Biochemist: The target is an AAA family ATPase from the DPANN group.

Target sequence: MMVKVICVSGSVGVGKSTYSKKLSKKLKYSYVDLNSFIEENKLKDNYDKKMKTWDVDIKKLNKKLIEFIKNSGDDLVIDGHLSHYLPKKYVSKVIIVKCGLKELRRRLEKRKYKEDKIRENLDCEIFDVCFEEAMELKHKVEVEDN

Starting binder: DEEEDEEDEEDLEEWLKKLKRYLEKLEVRIQQIVEKLKAGGGDREELESRLEYLKKNYEKLKELLEAFESGGPDFSFDDFYRRFDE

Computed backbone of the complex, before any changes:
């Protein structure tokens, strides 16, 4: 028997964690922070100096996530911008959290991102990258404006 | 040691190519949903909601692209970002 999984994705800085924690409490699902999961399972490959972030092998991430899901006693909210890469059959739906560019820029500046990194994250939101990738993977996709 | 420190004309041209390709992608998705609605397949309410979302995004980005192209060299990335939220 497989638990229900909701993936919460969206560009870096859009407020996924705040939304995900509220959702998990409302549904009485367990909350999974994908960044913590990646770190605990040593899934980082290469450091991207431009983005100041680690590359992650999606095949390895999915393998570990699927094992975790199969052994879970709880329904799950998985919070992370890579969460939508899980295969459709393990996911009830993907929620894409979105944010206006002015507010997103402000949040990225608070994170002390340099202009190049801010621009790249704004472009990810403009091109709706997380939504497009979730749709290409044939997920049931919902959008939440934050 | 070479840093990727140039945000030059090539960067802008490549960005505009990305935007145009994305608009084409949106056109294809919109058409696919229209065809599904005509065939009566799937969840009508979900498809209509998805169509509205995609059309809104498409119209916004197309208007911004036209403004960028007609604005010439004075239309900046900052102008684009500002108008995107409008």
């Amino acid at each position: 028997m497989m638990v229900k999984v909701i993936c919460v994705s969206g560009s870096v800085g859009v407020g996924k964690s705040t939304y995900s924690k509220k959702l998990s409490k409302k549904l009485k699902y367990s909350y999974v922070d994908l960044n913590s999961f990646i770190e605990e399972n040593k899934l980082k490959d290469n450091y991207d100096k431009k983005m100041k972030t680690w590359d992650v092998d999606i095949k390895k991430l999915n393998k570990k996530l699927i094992e975790f899901i199969k052994n879970s006693g709880d329904d799950l909210v998985i919070d992370g911008h890579l969460s939508h890469y899980l295969p459709k059959k393990y996911v009830s739906k993907v929620i894409i959290v979105k944010c206006g560019l002015k507010e997103l820029r402000r949040r990225l500046e608070k994170r002390k991102y340099k202009e190049d990194k801010i621009r790249e994250n704004l472009d990810c939101e403009i091109f709706d990258v997380c939504f497009e990738e979730a749709m290409e993977l044939k997920h049931k996709v919902e959008v939440e404006d934050n | 040691d070479e840093e990727e420190d140039e945000e030059d004309e090539e960067d802008l041209e490549e960005w505009l190519k990305k935007l145009k390709r994305y608009l084409e992608k949106l056109e294809v998705r919109i058409q696919q949903i229209v065809e599904k609605l005509k065939a009566g397949g799937g969840d009508r309410e979900e498809l209509e909601s998805r169509l509205e979302y995609l059309k809104k995004n498409y119209e916004k980005l197309k208007e911004l692209l036209e403004a960028f192209e007609s604005g010439g060299p004075d239309f900046s990335f900052d102008d684009f970002y500002r108008r995107f939220d409008e």

Structural biologist: All structures and binding effects here are computed, and only experiments could confirm them.

Biochemist: What do W15K, Y22K and Y53Q do to the binder?

Structural biologist: They are predicted to weaken binding greatly. In the starting design, Trp15 and Tyr22 of the binder's first helix lie against target Phe127, while Tyr53 in the second meets target Phe131. With all three rings gone, the variant cannot be placed reliably, probably because flexible polar chains cover those hydrophobic residues poorly.

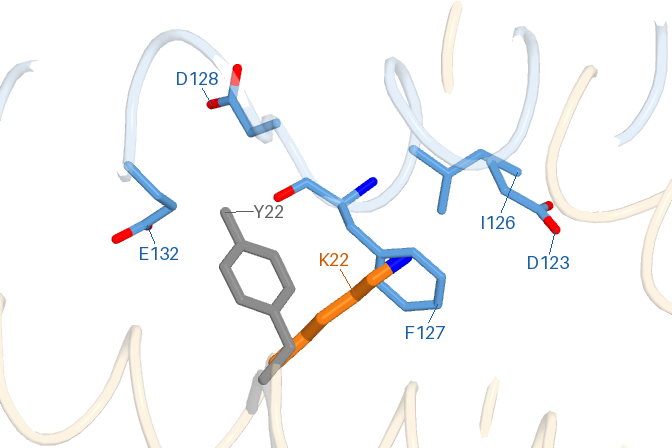
Y22K overlaid on the earlier pose near Phe127 and Glu132, with the old side chain gray, the new one orange and target residues blue. Each close-up shows one of several predicted models, with close polar atoms joined by dashes; the text goes by what most predictions agree on, which may be fewer bonds.

Biochemist: And E4G, K25Y and D85Y?

Structural biologist: The set is predicted to be highly deleterious, and its placement is uncertain. Binder Glu4 had no lasting contact, but Lys25 paired with target Glu132 and Glu136, and Asp85, in the binder's tail, hydrogen-bonded to the backbone of target Leu101 and Lys102. Tyrosine may suit neither polar site.

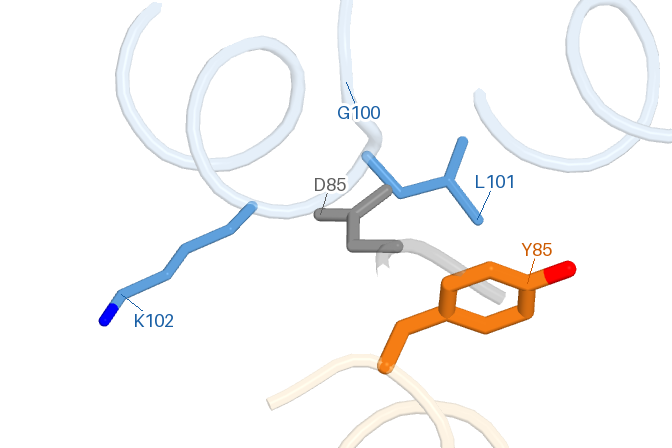
D85Y overlaid on the earlier pose beside target Gly100, Leu101 and Lys102.

Biochemist: How about K18R, R50E and Y53H?

Structural biologist: This is a better predicted binder and becomes the incumbent. Binder Arg18 still rests on target Phe127. His53 preserves tyrosine's contacts with target Lys98, Phe131 and Val143, and its hydrogen bond to Asp128. Glu50 keeps target Met135 but gives up Phe131 and the bond to Val141's backbone. These contacts do not explain the gain.

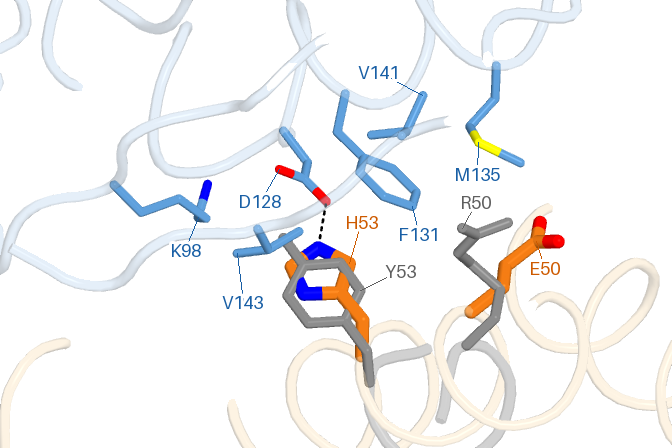
Y53H and R50E with target Lys98, Asp128, Phe131, Met135, Val141 and Val143.

Biochemist: What follows from E9A, D11R and N57Q?

Structural biologist: They are predicted to be neutral, so the incumbent stays. Binder Gln57 reaches the backbone of target Ile126, a residue asparagine only grazed. Arg11 trades aspartate's salt bridge with target Arg119 for one with Asp116, but sits near Arg119's like charge. These effects may cancel; position 9 makes no lasting contact.

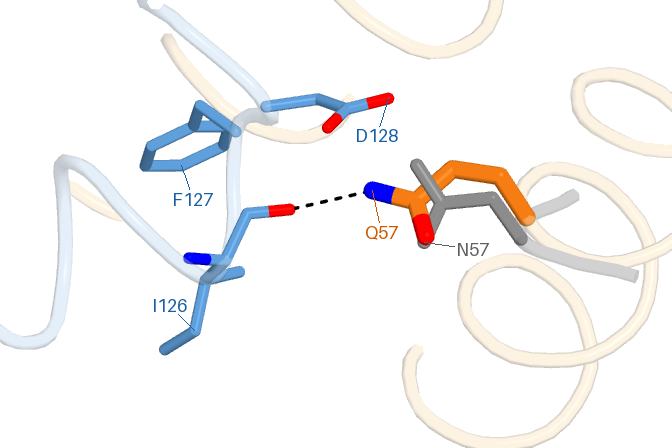
N57Q beside target Ile126, Phe127 and Asp128.

Biochemist: And W15F with L23H and N57D?

Structural biologist: Predicted binding weakens sharply, with no dependable pose. Binder Trp15 hydrogen-bonded to target Asp123, and phenylalanine lacks the ring NH to do that. Asp57 might also be repelled by target Asp128, and His23, away from the interface, could disturb the binder's fold.

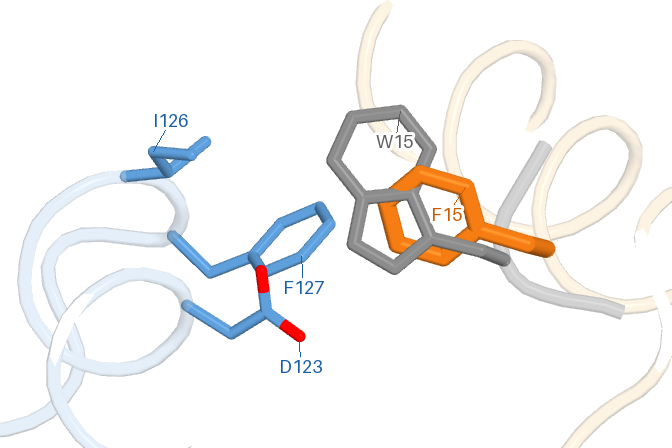
W15F overlaid on the earlier pose near target Asp123, Ile126 and Phe127.

Biochemist: What about W15R, H53M and N57W?

Structural biologist: The combination is predicted to be severely damaging, and the binder finds no clear position. Its Arg15 could in principle pair with target Asp123, but lacks tryptophan's broad ring. Met53 cannot reproduce histidine's hydrogen bond to target Asp128, and Trp57 adds considerable bulk. Any of these could contribute.

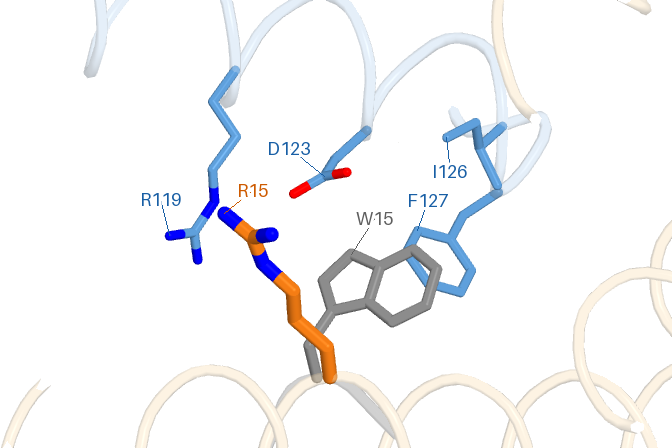
W15R overlaid on the earlier pose near target Arg119, Asp123, Ile126 and Phe127.

Biochemist: How do R18E, L19A and K56G fare?

Structural biologist: They give a far poorer predicted binder, whose pose is unresolved. Binder Arg18 and Leu19 both touched target Phe127, and shorter side chains would probably leave it more exposed. Gly56 cannot keep lysine's salt bridge to target Asp145, and glycine tends to loosen helices.

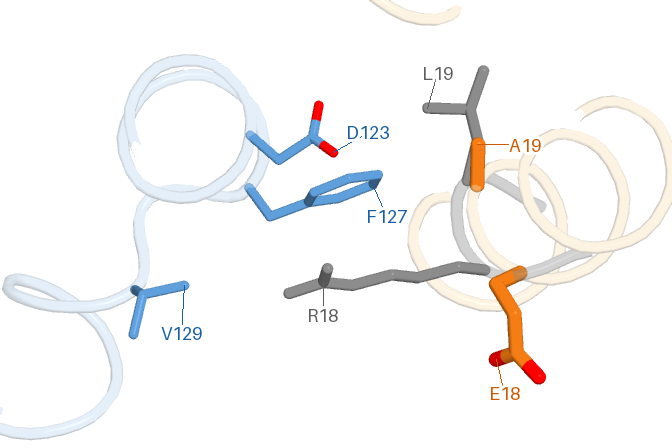
R18E and L19A overlaid on the earlier pose near target Asp123, Phe127 and Val129.

Biochemist: And L19Q, Y22D and F84L?

Structural biologist: These are predicted to be strongly deleterious. Binder Leu19 and Tyr22 lay against target Phe127, and Phe84, in the third helix, against target Leu101 and Ile126. The binder now sits differently, and none of the replacements holds a contact, suggesting that this hydrophobic coverage helps set its orientation.

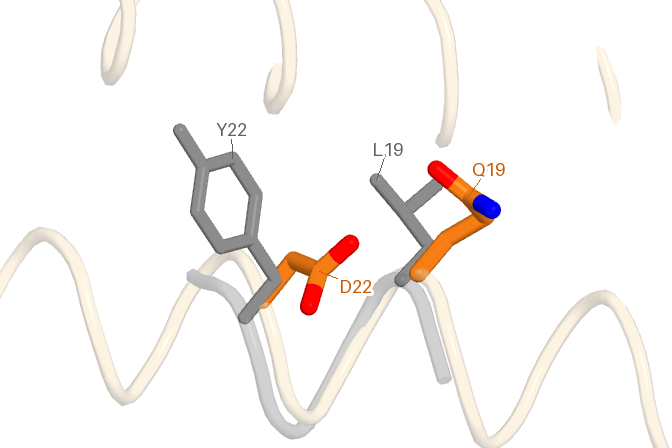
Y22D and L19Q with the old binder laid onto the new pose, where no target residue is close enough to draw.

Biochemist: What happens with D11E, W15R and N57P?

Structural biologist: They are predicted to weaken binding drastically, leaving the pose in doubt. Binder Glu11 keeps the charge that paired with target Arg119, so the likelier causes are the loss of Trp15's ring and a proline disrupting the binder's second helix.

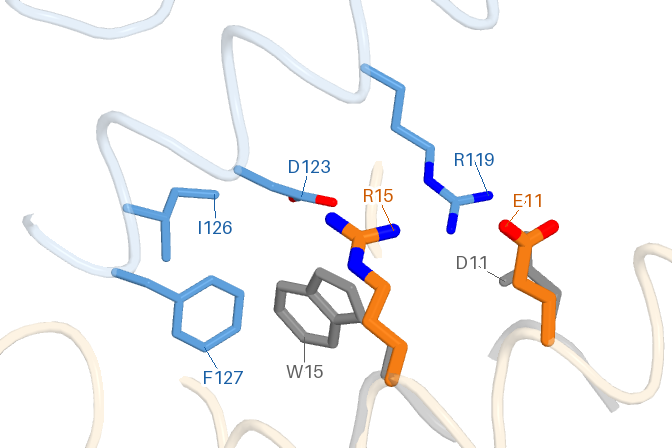
W15R and D11E overlaid on the earlier pose near target Arg119, Asp123, Ile126 and Phe127.

Biochemist: How about K25R, L61I and E86Q?

Structural biologist: That variant is a poorer predicted binder. Although still positive, binder Arg25 loses lysine's salt bridges to target Glu132 and Glu136, and Asp11's link to target Arg119 also goes. Those losses may be responsible, since Ile61 only brushes target Ile126, as leucine did, and Gln86 remains unengaged.

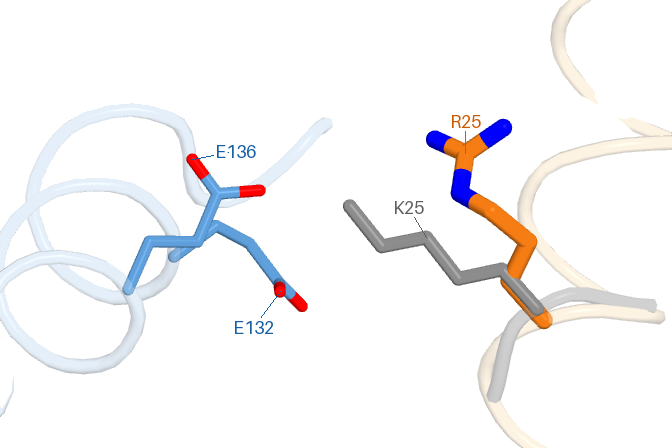
K25R with target Glu132 and Glu136.

Biochemist: And R18K, F77Q and R82Q?

Structural biologist: They are predicted to be tolerated, without displacing the incumbent. Binder Lys18 still meets target Phe127. Gln77 only skims target Arg119, where phenylalanine rested, and Gln82 grazes target Lys102. Binder Asp78 replaces Asp11 as Arg119's salt-bridge partner, perhaps compensating for the missing ring.

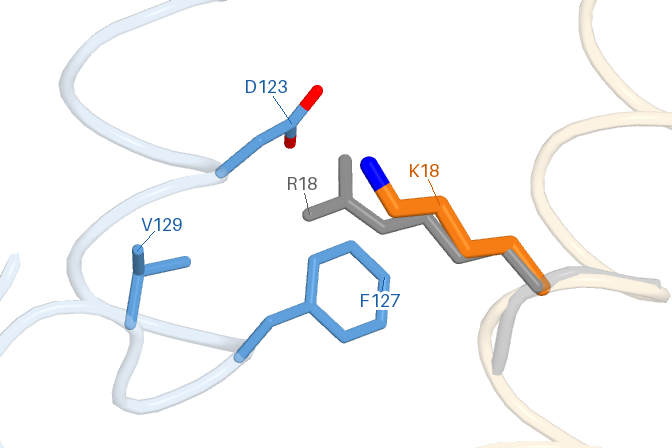
R18K near target Asp123, Phe127 and Val129.

Biochemist: What do L19Y, F77Y and E86D do?

Structural biologist: Together they are predicted to be deleterious. Binder Tyr19 touches target Ile126 instead of Phe127, while Tyr77 stays against target Arg119 and Asp86 grazes Lys102. Elsewhere, binder Tyr22 loses target Glu132, Lys25 loses Glu136, and Arg82 approaches the like-charged target Arg105. The larger residue at 19 may shift the first helix.

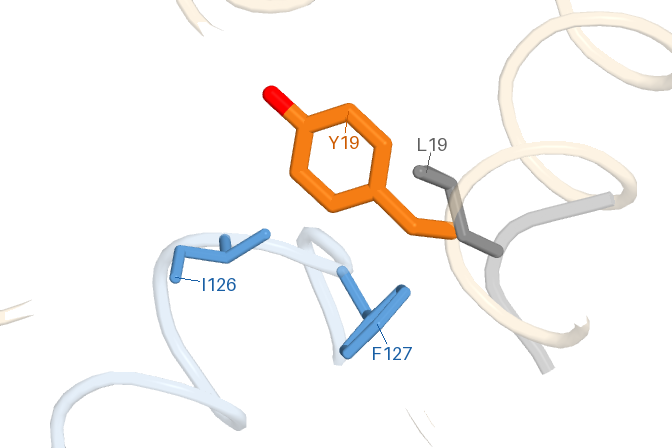
L19Y with target Ile126 and Phe127.

Biochemist: And K25E, E50D and Y81E?

Structural biologist: The outcome is predicted to be neutral, so none is kept. Binder Glu81 retains target Leu101 and gains a salt bridge to Arg105, but abandons tyrosine's contacts with Arg119, Leu122, Asp123 and Ile126. Glu25 loses lysine's salt bridges. Meanwhile binder Asp50 adds target Phe131, and binder Arg18 pairs with target Asp123, so new contacts may offset the losses.

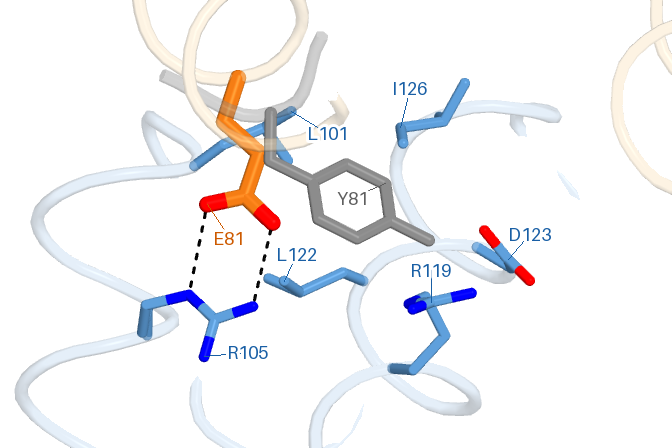
Y81E among target Leu101, Arg105, Arg119, Leu122, Asp123 and Ile126.

Biochemist: What about D11G, R18Q and L26Q?

Structural biologist: These swaps are predicted to weaken binding. Binder Gln18 still contacts target Phe127, and Gln26 hydrogen-bonds to target Glu132, which leucine hardly reached. Gly11, however, loses the salt bridge to target Arg119. That, or a less stable first helix, may outweigh the new bond.

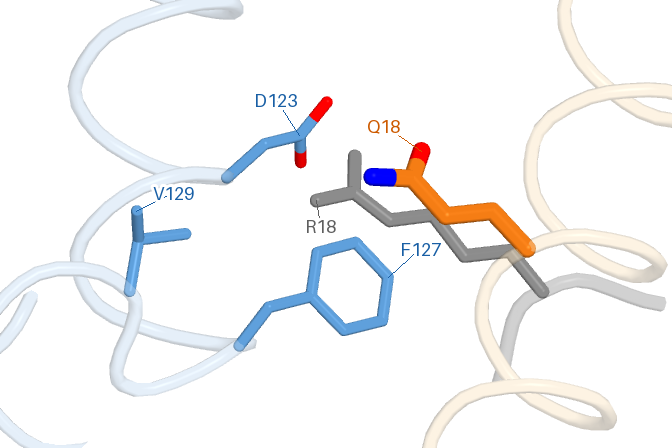
R18Q near target Asp123, Phe127 and Val129.

Biochemist: How do D8E, F77Q and F84Y compare?

Structural biologist: They are predicted to be beneficial, making this the new incumbent. Binder Tyr84 keeps phenylalanine's contacts with target Leu101 and Ile126, and Glu8 has no lasting partner. Gln77 again only skims target Arg119, which binder Asp78 takes over from Asp11. That also happened in the neutral F77Q variant, so F84Y may matter, but no variant isolates it and the contacts leave the gain unexplained.

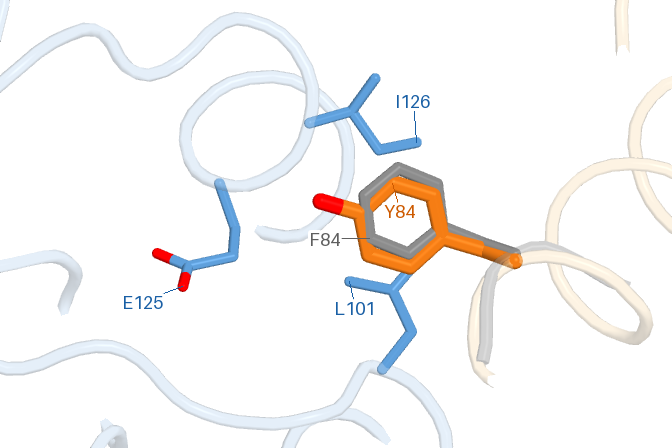
F84Y with target Leu101, Glu125 and Ile126.

Biochemist: And W15H, K20E and L61I?

Structural biologist: The variant is a much poorer predicted binder. Its His15 keeps the hydrogen bond to target Asp123 but loses Phe127. Position 20 stays off the interface and position 61 still only brushes target Ile126, suggesting that the hydrogen bond is insufficient without tryptophan's larger ring.

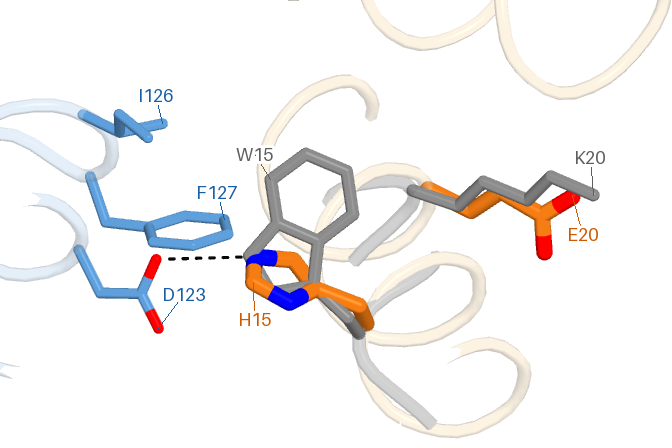
W15H and K20E with target Asp123, Ile126 and Phe127.

Biochemist: Which design comes out best overall?

Structural biologist: The incumbent carrying D8E, K18R, R50E, Y53H, F77Q and F84Y, a better predicted binder than the start, with a confidently modelled interface.

Final binder: DEEEDEEEEEDLEEWLKRLKRYLEKLEVRIQQIVEKLKAGGGDREELESELEHLKKNYEKLKELLEAFESGGPDFSQDDFYRRYDE

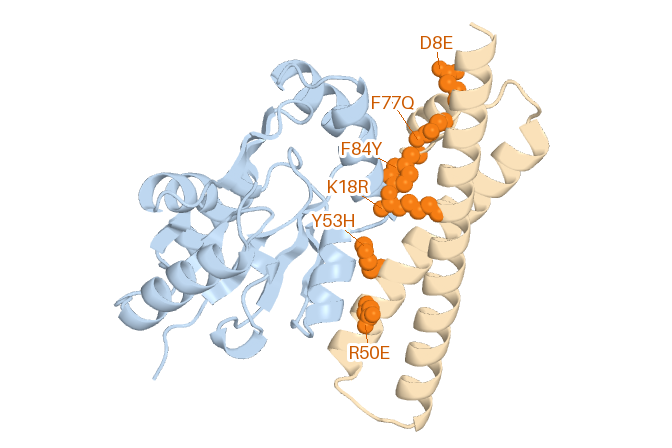
The final complex, with the target pale blue, the binder pale orange and changed side chains as orange spheres.

Biochemist: So what does this target want from a binder?

Structural biologist: With the caveat that swaps always came in groups, the predictions favor enclosing target Phe127 with binder Trp15, Leu19, Tyr22 and a long positive side chain at 18. Tryptophan looks especially important, combining a broad ring with a hydrogen bond to target Asp123; every variant replacing it fares far worse.

They also favor a hydrogen-bonding ring at binder position 53, against target Phe131 and Asp128, and aromatics at 80, 81 and 84 over the target's Leu101 and Ile126 patch. Around these, binder Lys25 and Lys56 meet target acids, Asp78 meets target Arg119, and Asp85 holds the target backbone. Position 77 needs no ring, and changes at 25 and 81 can apparently be offset.

The predictions argue against replacing binder Trp15, Leu19 or Tyr22, and, less clearly, against glycine or proline within the binder's helices.